The target is the bacterial large ribosomal subunit protein uL29: MKAKEIRDLTTAEIEQKIKSLKEELFNLRFQLATGQLENTARIRQVRKDIARMKTIIRERELAANK

We start from this antibody Fv, with heavy (H:) and light (L:) chains each numbered sequentially: VH: QVQLQESGAGLVKPSETLSLTCGVAGGSISGYFWSWIRQPPGKGLEWIGEIYYDGHTNYNPSLKSRVTISVDTSKSQFSLKLSSVTAADTAVYYCARGGDSLEDSFAIAYWGQGTLVTVSS VL: DIQMTQSPSILSASVGDRVTITCRASQSILGMLAWYQQKPGKAPTLVIYDATSLASGVPSRFSGTESGTEFTLTISSLQPDDFATYYCQQYFGRTKTFGQGTKLEIK

The two are predicted to dock like this:
Amino acid sequence: MKAKEIRDLTTAEIEQKIKSLKEELFNLRFQLATGQLENTARIRQVRKDIARMKTIIRERELAANK
Amino acid sequence: QVQLQESGAGLVKPSETLSLTCGVAGGSISGYFWSWIRQPPGKGLEWIGEIYYDGHTNYNPSLKSRVTISVDTSKSQFSLKLSSVTAADTAVYYCARGGDSLEDSFAIAYWGQGTLVTVSS
Amino acid sequence: DIQMTQSPSILSASVGDRVTITCRASQSILGMLAWYQQKPGKAPTLVIYDATSLASGVPSRFSGTESGTEFTLTISSLQPDDFATYYCQQYFGRTKTFGQGTKLEIK
């Protein structure tokens, strides 16, 4: 998900997406821990998306504290 | 809040089997990986293995031939057996909970106090 | 097997110092790395999980970084309570591996 698409969301919507992505990430990590996961590409993408979303929330927090 | 307590014999003869049990209180045993870690006196941490509550196990390859980890969900316990012990197996043994928290995913946030097991000829 | 190489083995520092401890993984572990603190006679406690996330109750002077296969634990201003041994641990896949530890000593 690109930064532009994320910036169109409210902070509450971004937080809900982060929660959903963390649940997916846990399931992928569980598949990895049990030898069931063949491809780790989705793990990399989910980690990137969460990091990008957290950055945008942090930017909004800093702007609000001015 | 989950609490973990190791129990078992503190002295084991060479070539015999080391056997420990971890009691789990204050939380569910279901939905988590349960781990054994050891630390020889004055040395670093060594991961022994883990068990998911459904019975799936992962073991340290260097110990795999001698290790059995099991879980008894009805007793809220999991156990370690290490066969054919030598003096090199003398260590503090920890039980721990890993895996299945959105905030602490697969990291080990809860550790038992540890129990020293001495292998003495 | 994934090996974790931790450095330095011993770090001498004074209260107030900024200190950095490094772990390197022998392959990509996708940020599946934790840092633990252990004081003598005690069980380890979790400091950092997922390479950069601060565990509950851990002071904000602790931080973690990830760059490729290199991971750091930094204490921005060392306090007396921080003198301990620190371990990294990877939890990628089916096996887990600790680094050999870094003893942080008072100078």

Every structure here, and every effect of an edit, is a computed prediction rather than a measurement.

## Candidate 1: H:F106P

Our first edit, H:F106P in CDR-H3, is predicted to bind worse than the starting design, our reference. H:Phe106 lies against the target's Phe26, Arg29 and Phe30, whereas proline reaches only Arg29. Losing contact with the aromatic rings probably hurts, and proline may also constrain the loop.

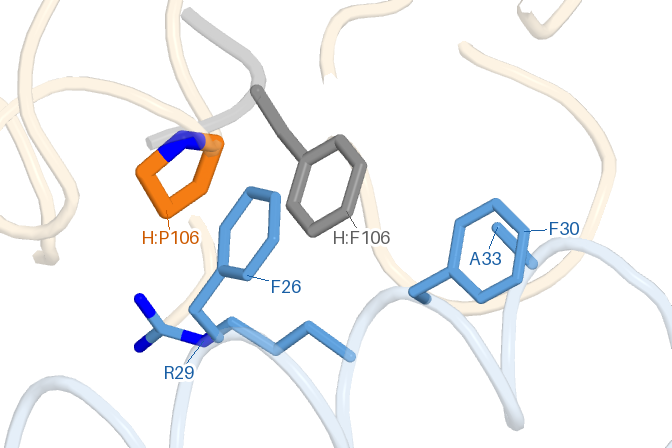
H:F106P, with the old side chain gray, the new one orange, and target Phe26, Arg29, Phe30 and Ala33 blue. Here and below, any dashes link polar atoms that lie close in one sampled model; the text follows the consensus of the predictions, so the two can differ.

## Candidate 2: H:F106L

With H:F106L, predicted binding is again worse. Leucine is hydrophobic, yet it finds no reliable placement where the ring meets target Phe26, Arg29 and Phe30. That suggests this patch needs a broad, flat partner.

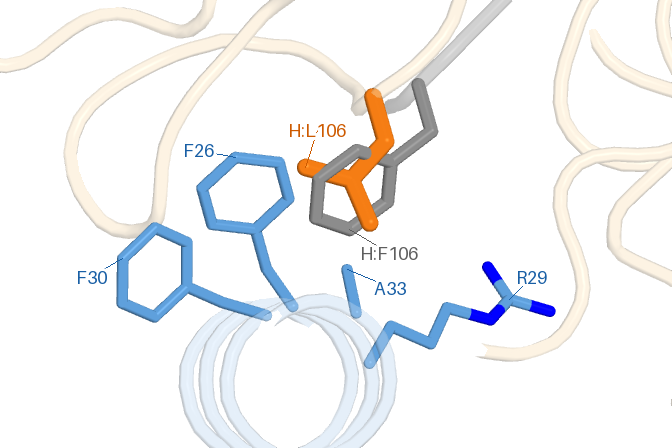
H:F106L beside target Phe26, Arg29, Phe30 and Ala33.

## Candidate 3: H:F106M/L:G93S

The pair H:F106M/L:G93S is predicted to bind far worse. It removes the same ring and adds a side chain in CDR-L3, where L:Gly93 grazes target Leu32 and Ala33. Neither new residue can be placed with certainty, and we cannot divide the blame.

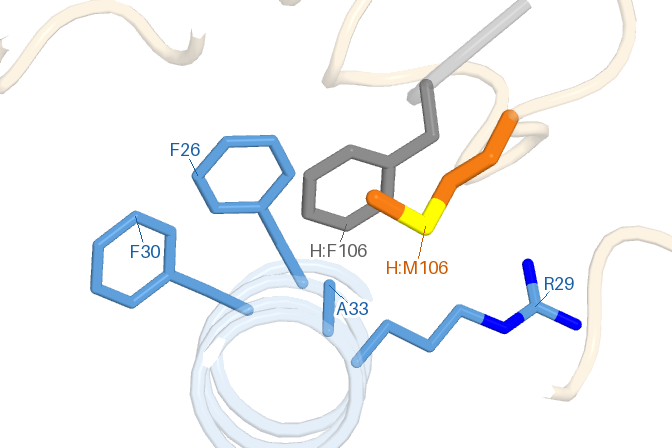
H:F106M with target Phe26, Arg29, Phe30 and Ala33.

## Candidate 4: H:D100Y/L:F92I

Next, H:D100Y/L:F92I leaves predicted binding about the same. In CDR-H3, H:Asp100 only brushes target Phe26, and tyrosine makes no lasting contact. In CDR-L3, isoleucine keeps the contact of L:Phe92 with target Leu32 but loses Thr40. Meanwhile H:Leu102 gains target Phe26. These shifts may be minor or may cancel, and the reference stays.

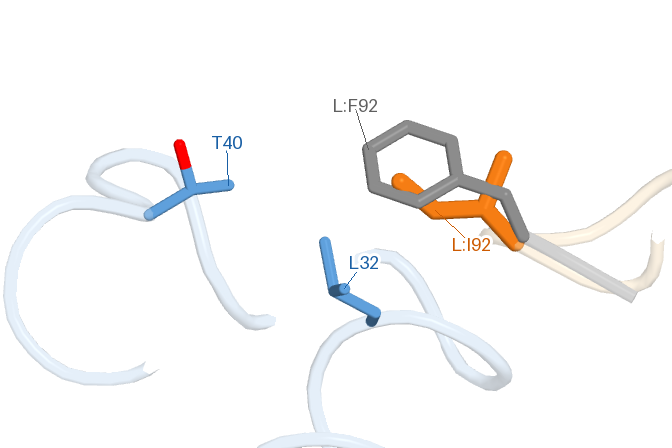
L:F92I beside target Leu32 and Thr40.

## Candidate 5: L:G93M

On its own, L:G93M makes predicted binding far worse. Glycine's light touch on target Leu32 and Ala33 gives way to an uncertain pose. Perhaps there is no room for methionine, or the loop needs a backbone shape that glycine allows.

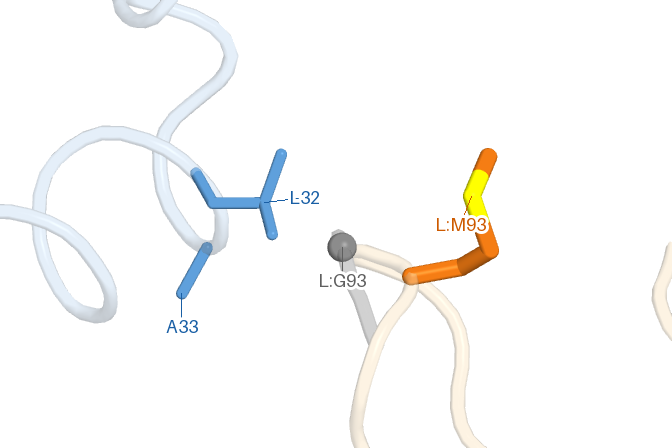
L:G93M laid onto the reference pose, with target Leu32 and Ala33.

## Candidate 6: H:H56Q/H:L102N

For H:H56Q/H:L102N, predicted binding is essentially unchanged. Glutamine takes over histidine's contact with target Thr34 from CDR-H2, and neither residue at H:102 in CDR-H3 steadily engages the target. Elsewhere, H:Tyr53 gains target Phe30 while H:Phe33 loses target Ala33. We keep neither edit.

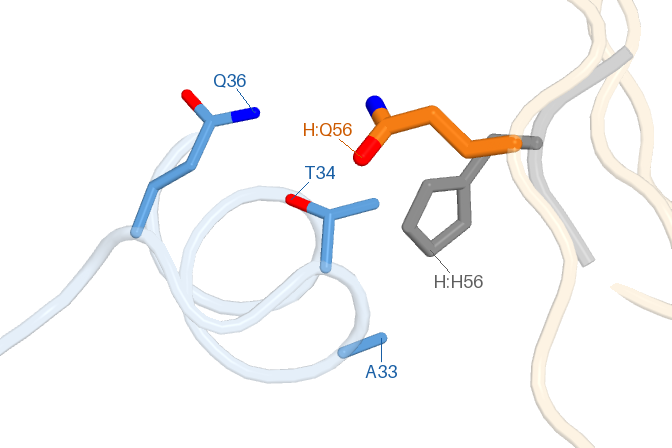
H:H56Q near target Ala33, Thr34 and Gln36.

## Candidate 7: H:Y52R

Make the CDR-H2 edit H:Y52R, and the antibody is predicted to bind far worse. Tyrosine rests against target Phe30, while arginine has no dependable position. A flexible, charged side chain seems a poor substitute for that ring-to-ring contact.

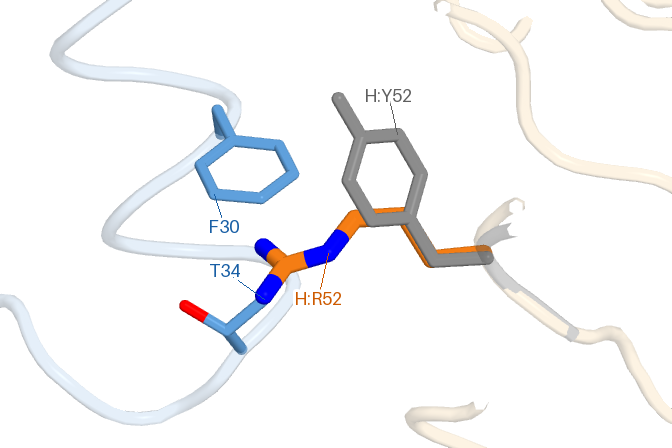
H:Y52R laid onto the reference pose, with target Phe30 and Thr34.

## Candidate 8: L:F92Y

L:F92Y is predicted to bind about as well as the reference, and is not kept. Like isoleucine earlier, tyrosine holds target Leu32 and gives up Thr40. So the Thr40 contact from this position looks dispensable.

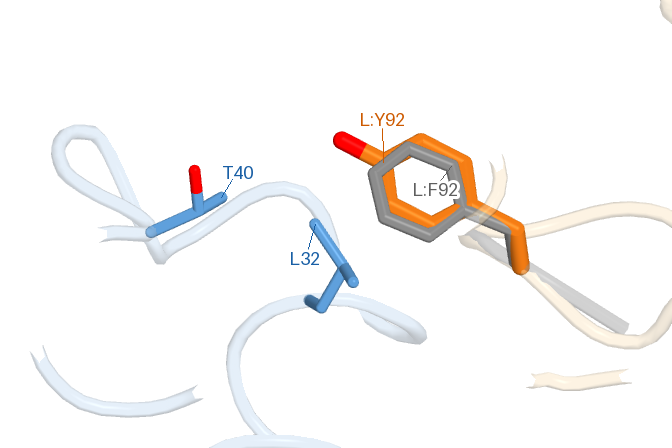
L:F92Y beside target Leu32 and Thr40.

## Candidate 9: H:I108L

With H:I108L in CDR-H3, the design is predicted to bind far better, and it becomes the reference. Neither isomer steadily touches the target. However, H:Leu102 now lies against target Phe26, and H:Glu103 meets target Lys22 and forms a salt bridge, although H:Phe33 loses target Ala33. Moving the side-chain branch plausibly lets the loop settle differently, presenting a hydrophobic group to a ring and an acid to a base.

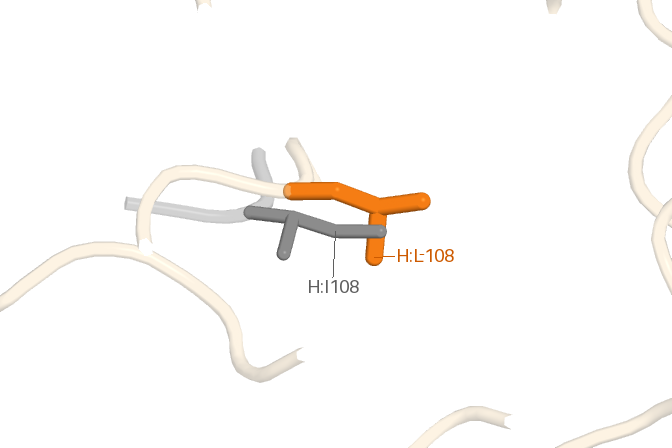
H:I108L, with no target residue close enough to draw.

## Candidate 10: H:F106M/L:G93V

Against this new reference, H:F106M/L:G93V is predicted to bind far worse. The ring on target Phe26, Arg29 and Phe30 goes, as does the glycine beside Leu32 and Ala33, and neither replacement is reliably positioned. Both sites are sensitive to single edits, so either could contribute.

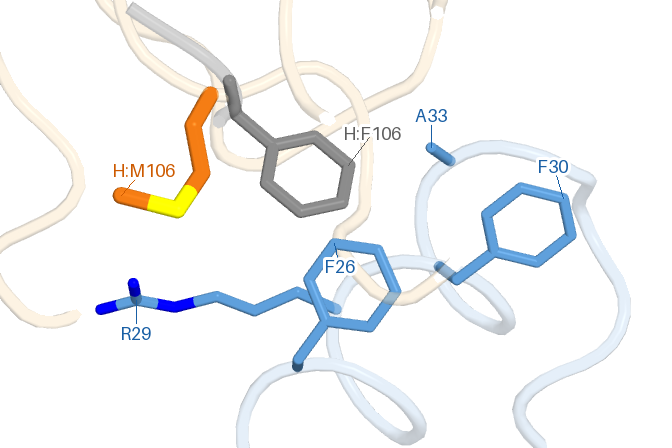
H:F106M laid onto the reference pose, with target Phe26, Arg29, Phe30 and Ala33.

## Candidate 11: H:Y52L

Predicted binding gets worse with H:Y52L. Leucine retains tyrosine's contact with target Phe30 and adds Ala33, while H:Tyr53 gains target Phe26 and Phe30. But H:Leu102 leaves target Phe26, and H:Glu103 loses its bridge to target Lys22. The gains in CDR-H2 apparently fail to repay the losses in CDR-H3.

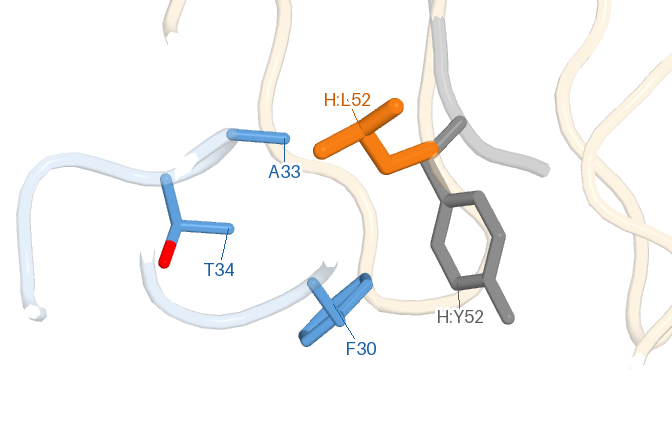
H:Y52L with target Phe30, Ala33 and Thr34.

## Candidate 12: H:N58F/L:R94K

Together, H:N58F/L:R94K give far worse predicted binding. In CDR-H2, H:Asn58 donates a hydrogen bond to the backbone of target Ala33; phenylalanine touches Ala33 and Thr34 but cannot make that bond. In CDR-L3, L:Arg94 spans target Ala33, Thr34 and Gly35, whereas lysine reaches only Ala33. H:His56, H:Leu102 and H:Glu103 also lose contacts. Either edit could be responsible.

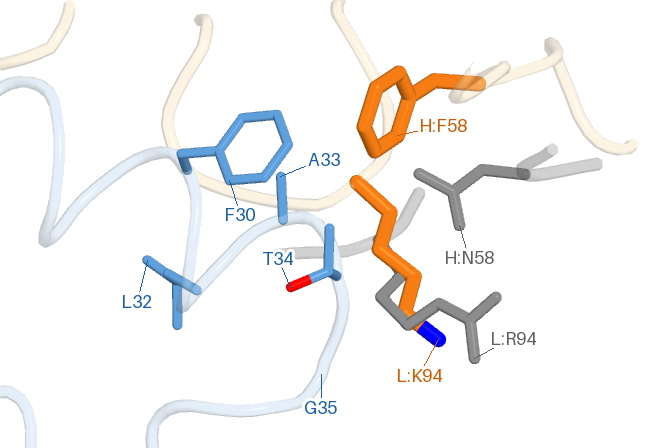
H:N58F/L:R94K with target Phe30, Leu32, Ala33, Thr34 and Gly35.

## Candidate 13: H:L102K/L:G31E

Now take H:L102K/L:G31E, which is predicted to bind far worse. Lysine loses the hold of H:Leu102 on target Glu23 and Phe26, and H:Ser105 also leaves Phe26. In CDR-L1, where glycine only skims target Arg47, glutamate forms a salt bridge to it, as does L:Asp50. Yet Arg47 loses its bridge to L:Glu66 and its hydrogen bond to the L:Leu30 backbone. New salt bridges can evidently displace existing interactions, though we cannot separate the edits' costs.

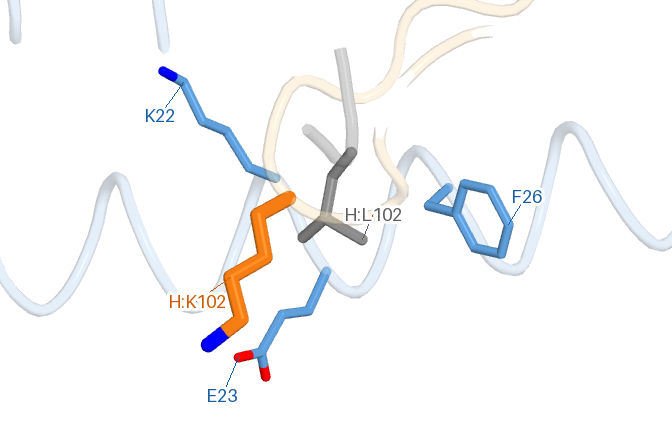
H:L102K near target Lys22, Glu23 and Phe26.

## Candidate 14: L:R94D

The charge reversal L:R94D is predicted to bind far worse. Arginine stretches along target Ala33, Thr34 and Gly35, where a helix ends, while aspartate's placement is unresolved. Since lysine also covers less of this stretch, reach and shape may matter alongside charge.

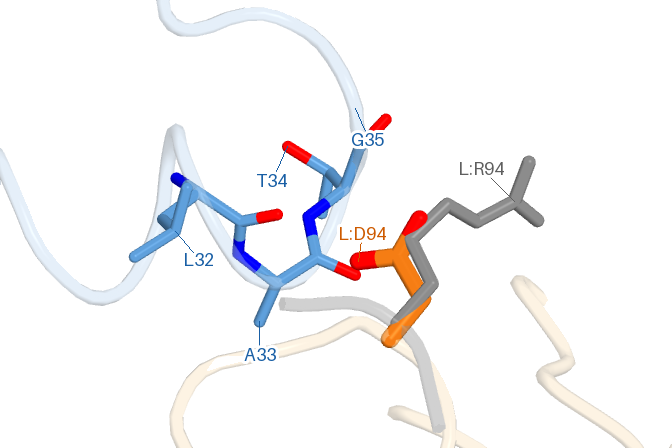
L:R94D laid onto the reference pose, with target Leu32, Ala33, Thr34 and Gly35.

## Candidate 15: H:N58L

With H:N58L, predicted binding is far worse. Leucine is close to asparagine in size and still touches target Ala33, but the backbone hydrogen bond is gone. H:Phe33 also loses target Phe30, and H:Leu102 loses target Glu23 and Phe26. That bond may help align the wider heavy-chain surface.

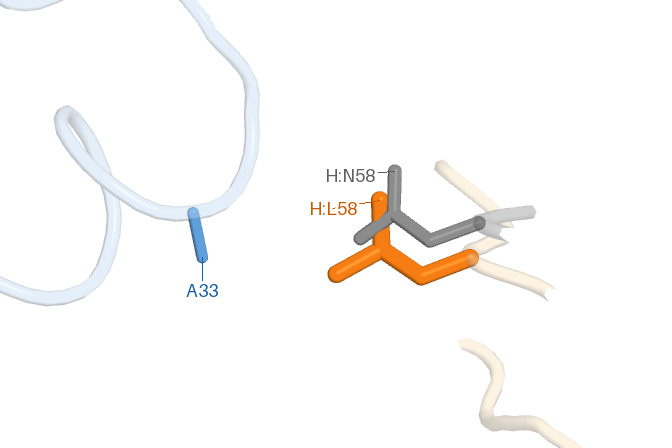
H:N58L beside target Ala33.

## Candidate 16: H:L102D

H:L102D yields a design predicted to bind far worse. Aspartate loses leucine's contacts with target Glu23 and Phe26, plausibly because it repels the acid and suits the ring poorly. The bridge from H:Glu103 to target Lys22 disappears too, along with the contact between H:Phe33 and target Phe30. Recall that candidate 6 tolerates asparagine here: the position seems to matter once the loop engages.

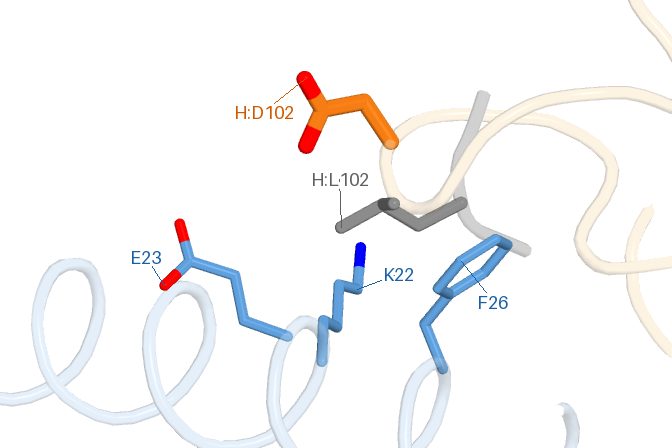
H:L102D near target Lys22, Glu23 and Phe26.

## Candidate 17: H:D54N/H:S105A

The combination H:D54N/H:S105A is predicted to bind better, and becomes the reference. In CDR-H2, H:Asp54 has no stable target contact, but asparagine settles against target Phe30, joined by H:Tyr53. In CDR-H3, alanine keeps serine's contact with target Phe26. Shedding a charge and a hydroxyl may suit this aromatic surface, though neither edit can claim the credit alone.

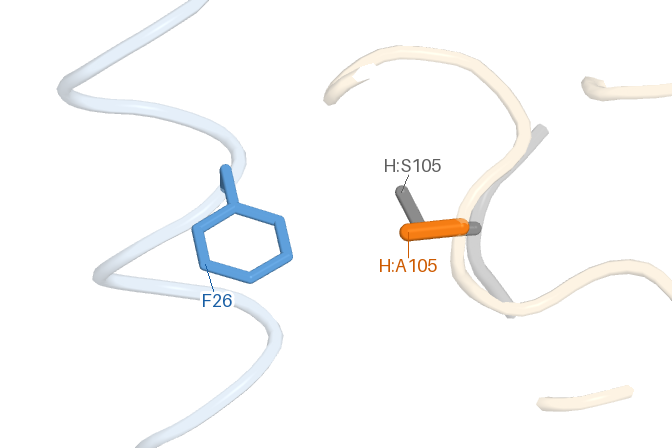
H:S105A beside target Phe26.

## What this target wants

The best design carries H:D54N/H:S105A/H:I108L and is predicted to bind far better than the start: VH: QVQLQESGAGLVKPSETLSLTCGVAGGSISGYFWSWIRQPPGKGLEWIGEIYYNGHTNYNPSLKSRVTISVDTSKSQFSLKLSSVTAADTAVYYCARGGDSLEDAFALAYWGQGTLVTVSS VL: DIQMTQSPSILSASVGDRVTITCRASQSILGMLAWYQQKPGKAPTLVIYDATSLASGVPSRFSGTESGTEFTLTISSLQPDDFATYYCQQYFGRTKTFGQGTKLEIK

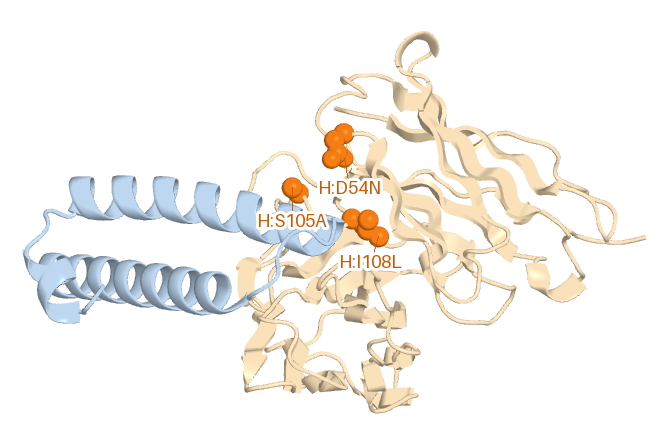
The final complex, with the target pale blue, the binder pale orange and the H:D54N/H:S105A/H:I108L side chains as orange spheres.

Around target Phe26 and Phe30, the predictions favor aromatic rings at H:52 and H:106, with uncharged neighbors such as H:Asn54 and H:Ala105. They favor leucine at H:108, apparently to position hydrophobic H:Leu102 on target Phe26 and acidic H:Glu103 at target Lys22.

Near target Ala33, they favor a hydrogen-bonding asparagine at H:58, glycine at L:93 and the long arginine at L:94. The best design also retains hydrophobic L:Leu30 and L:Met32, and salt bridges from L:Asp50 and L:Glu66 to target Arg29 and Arg47 respectively, though no edit tests these positions directly. H:56 and L:92 look more forgiving.

Finally, the predictions argue against charge at H:102, bulk at L:93, replacing the rings at H:52 and H:106, and adding contacts at the expense of established hydrogen bonds and salt bridges.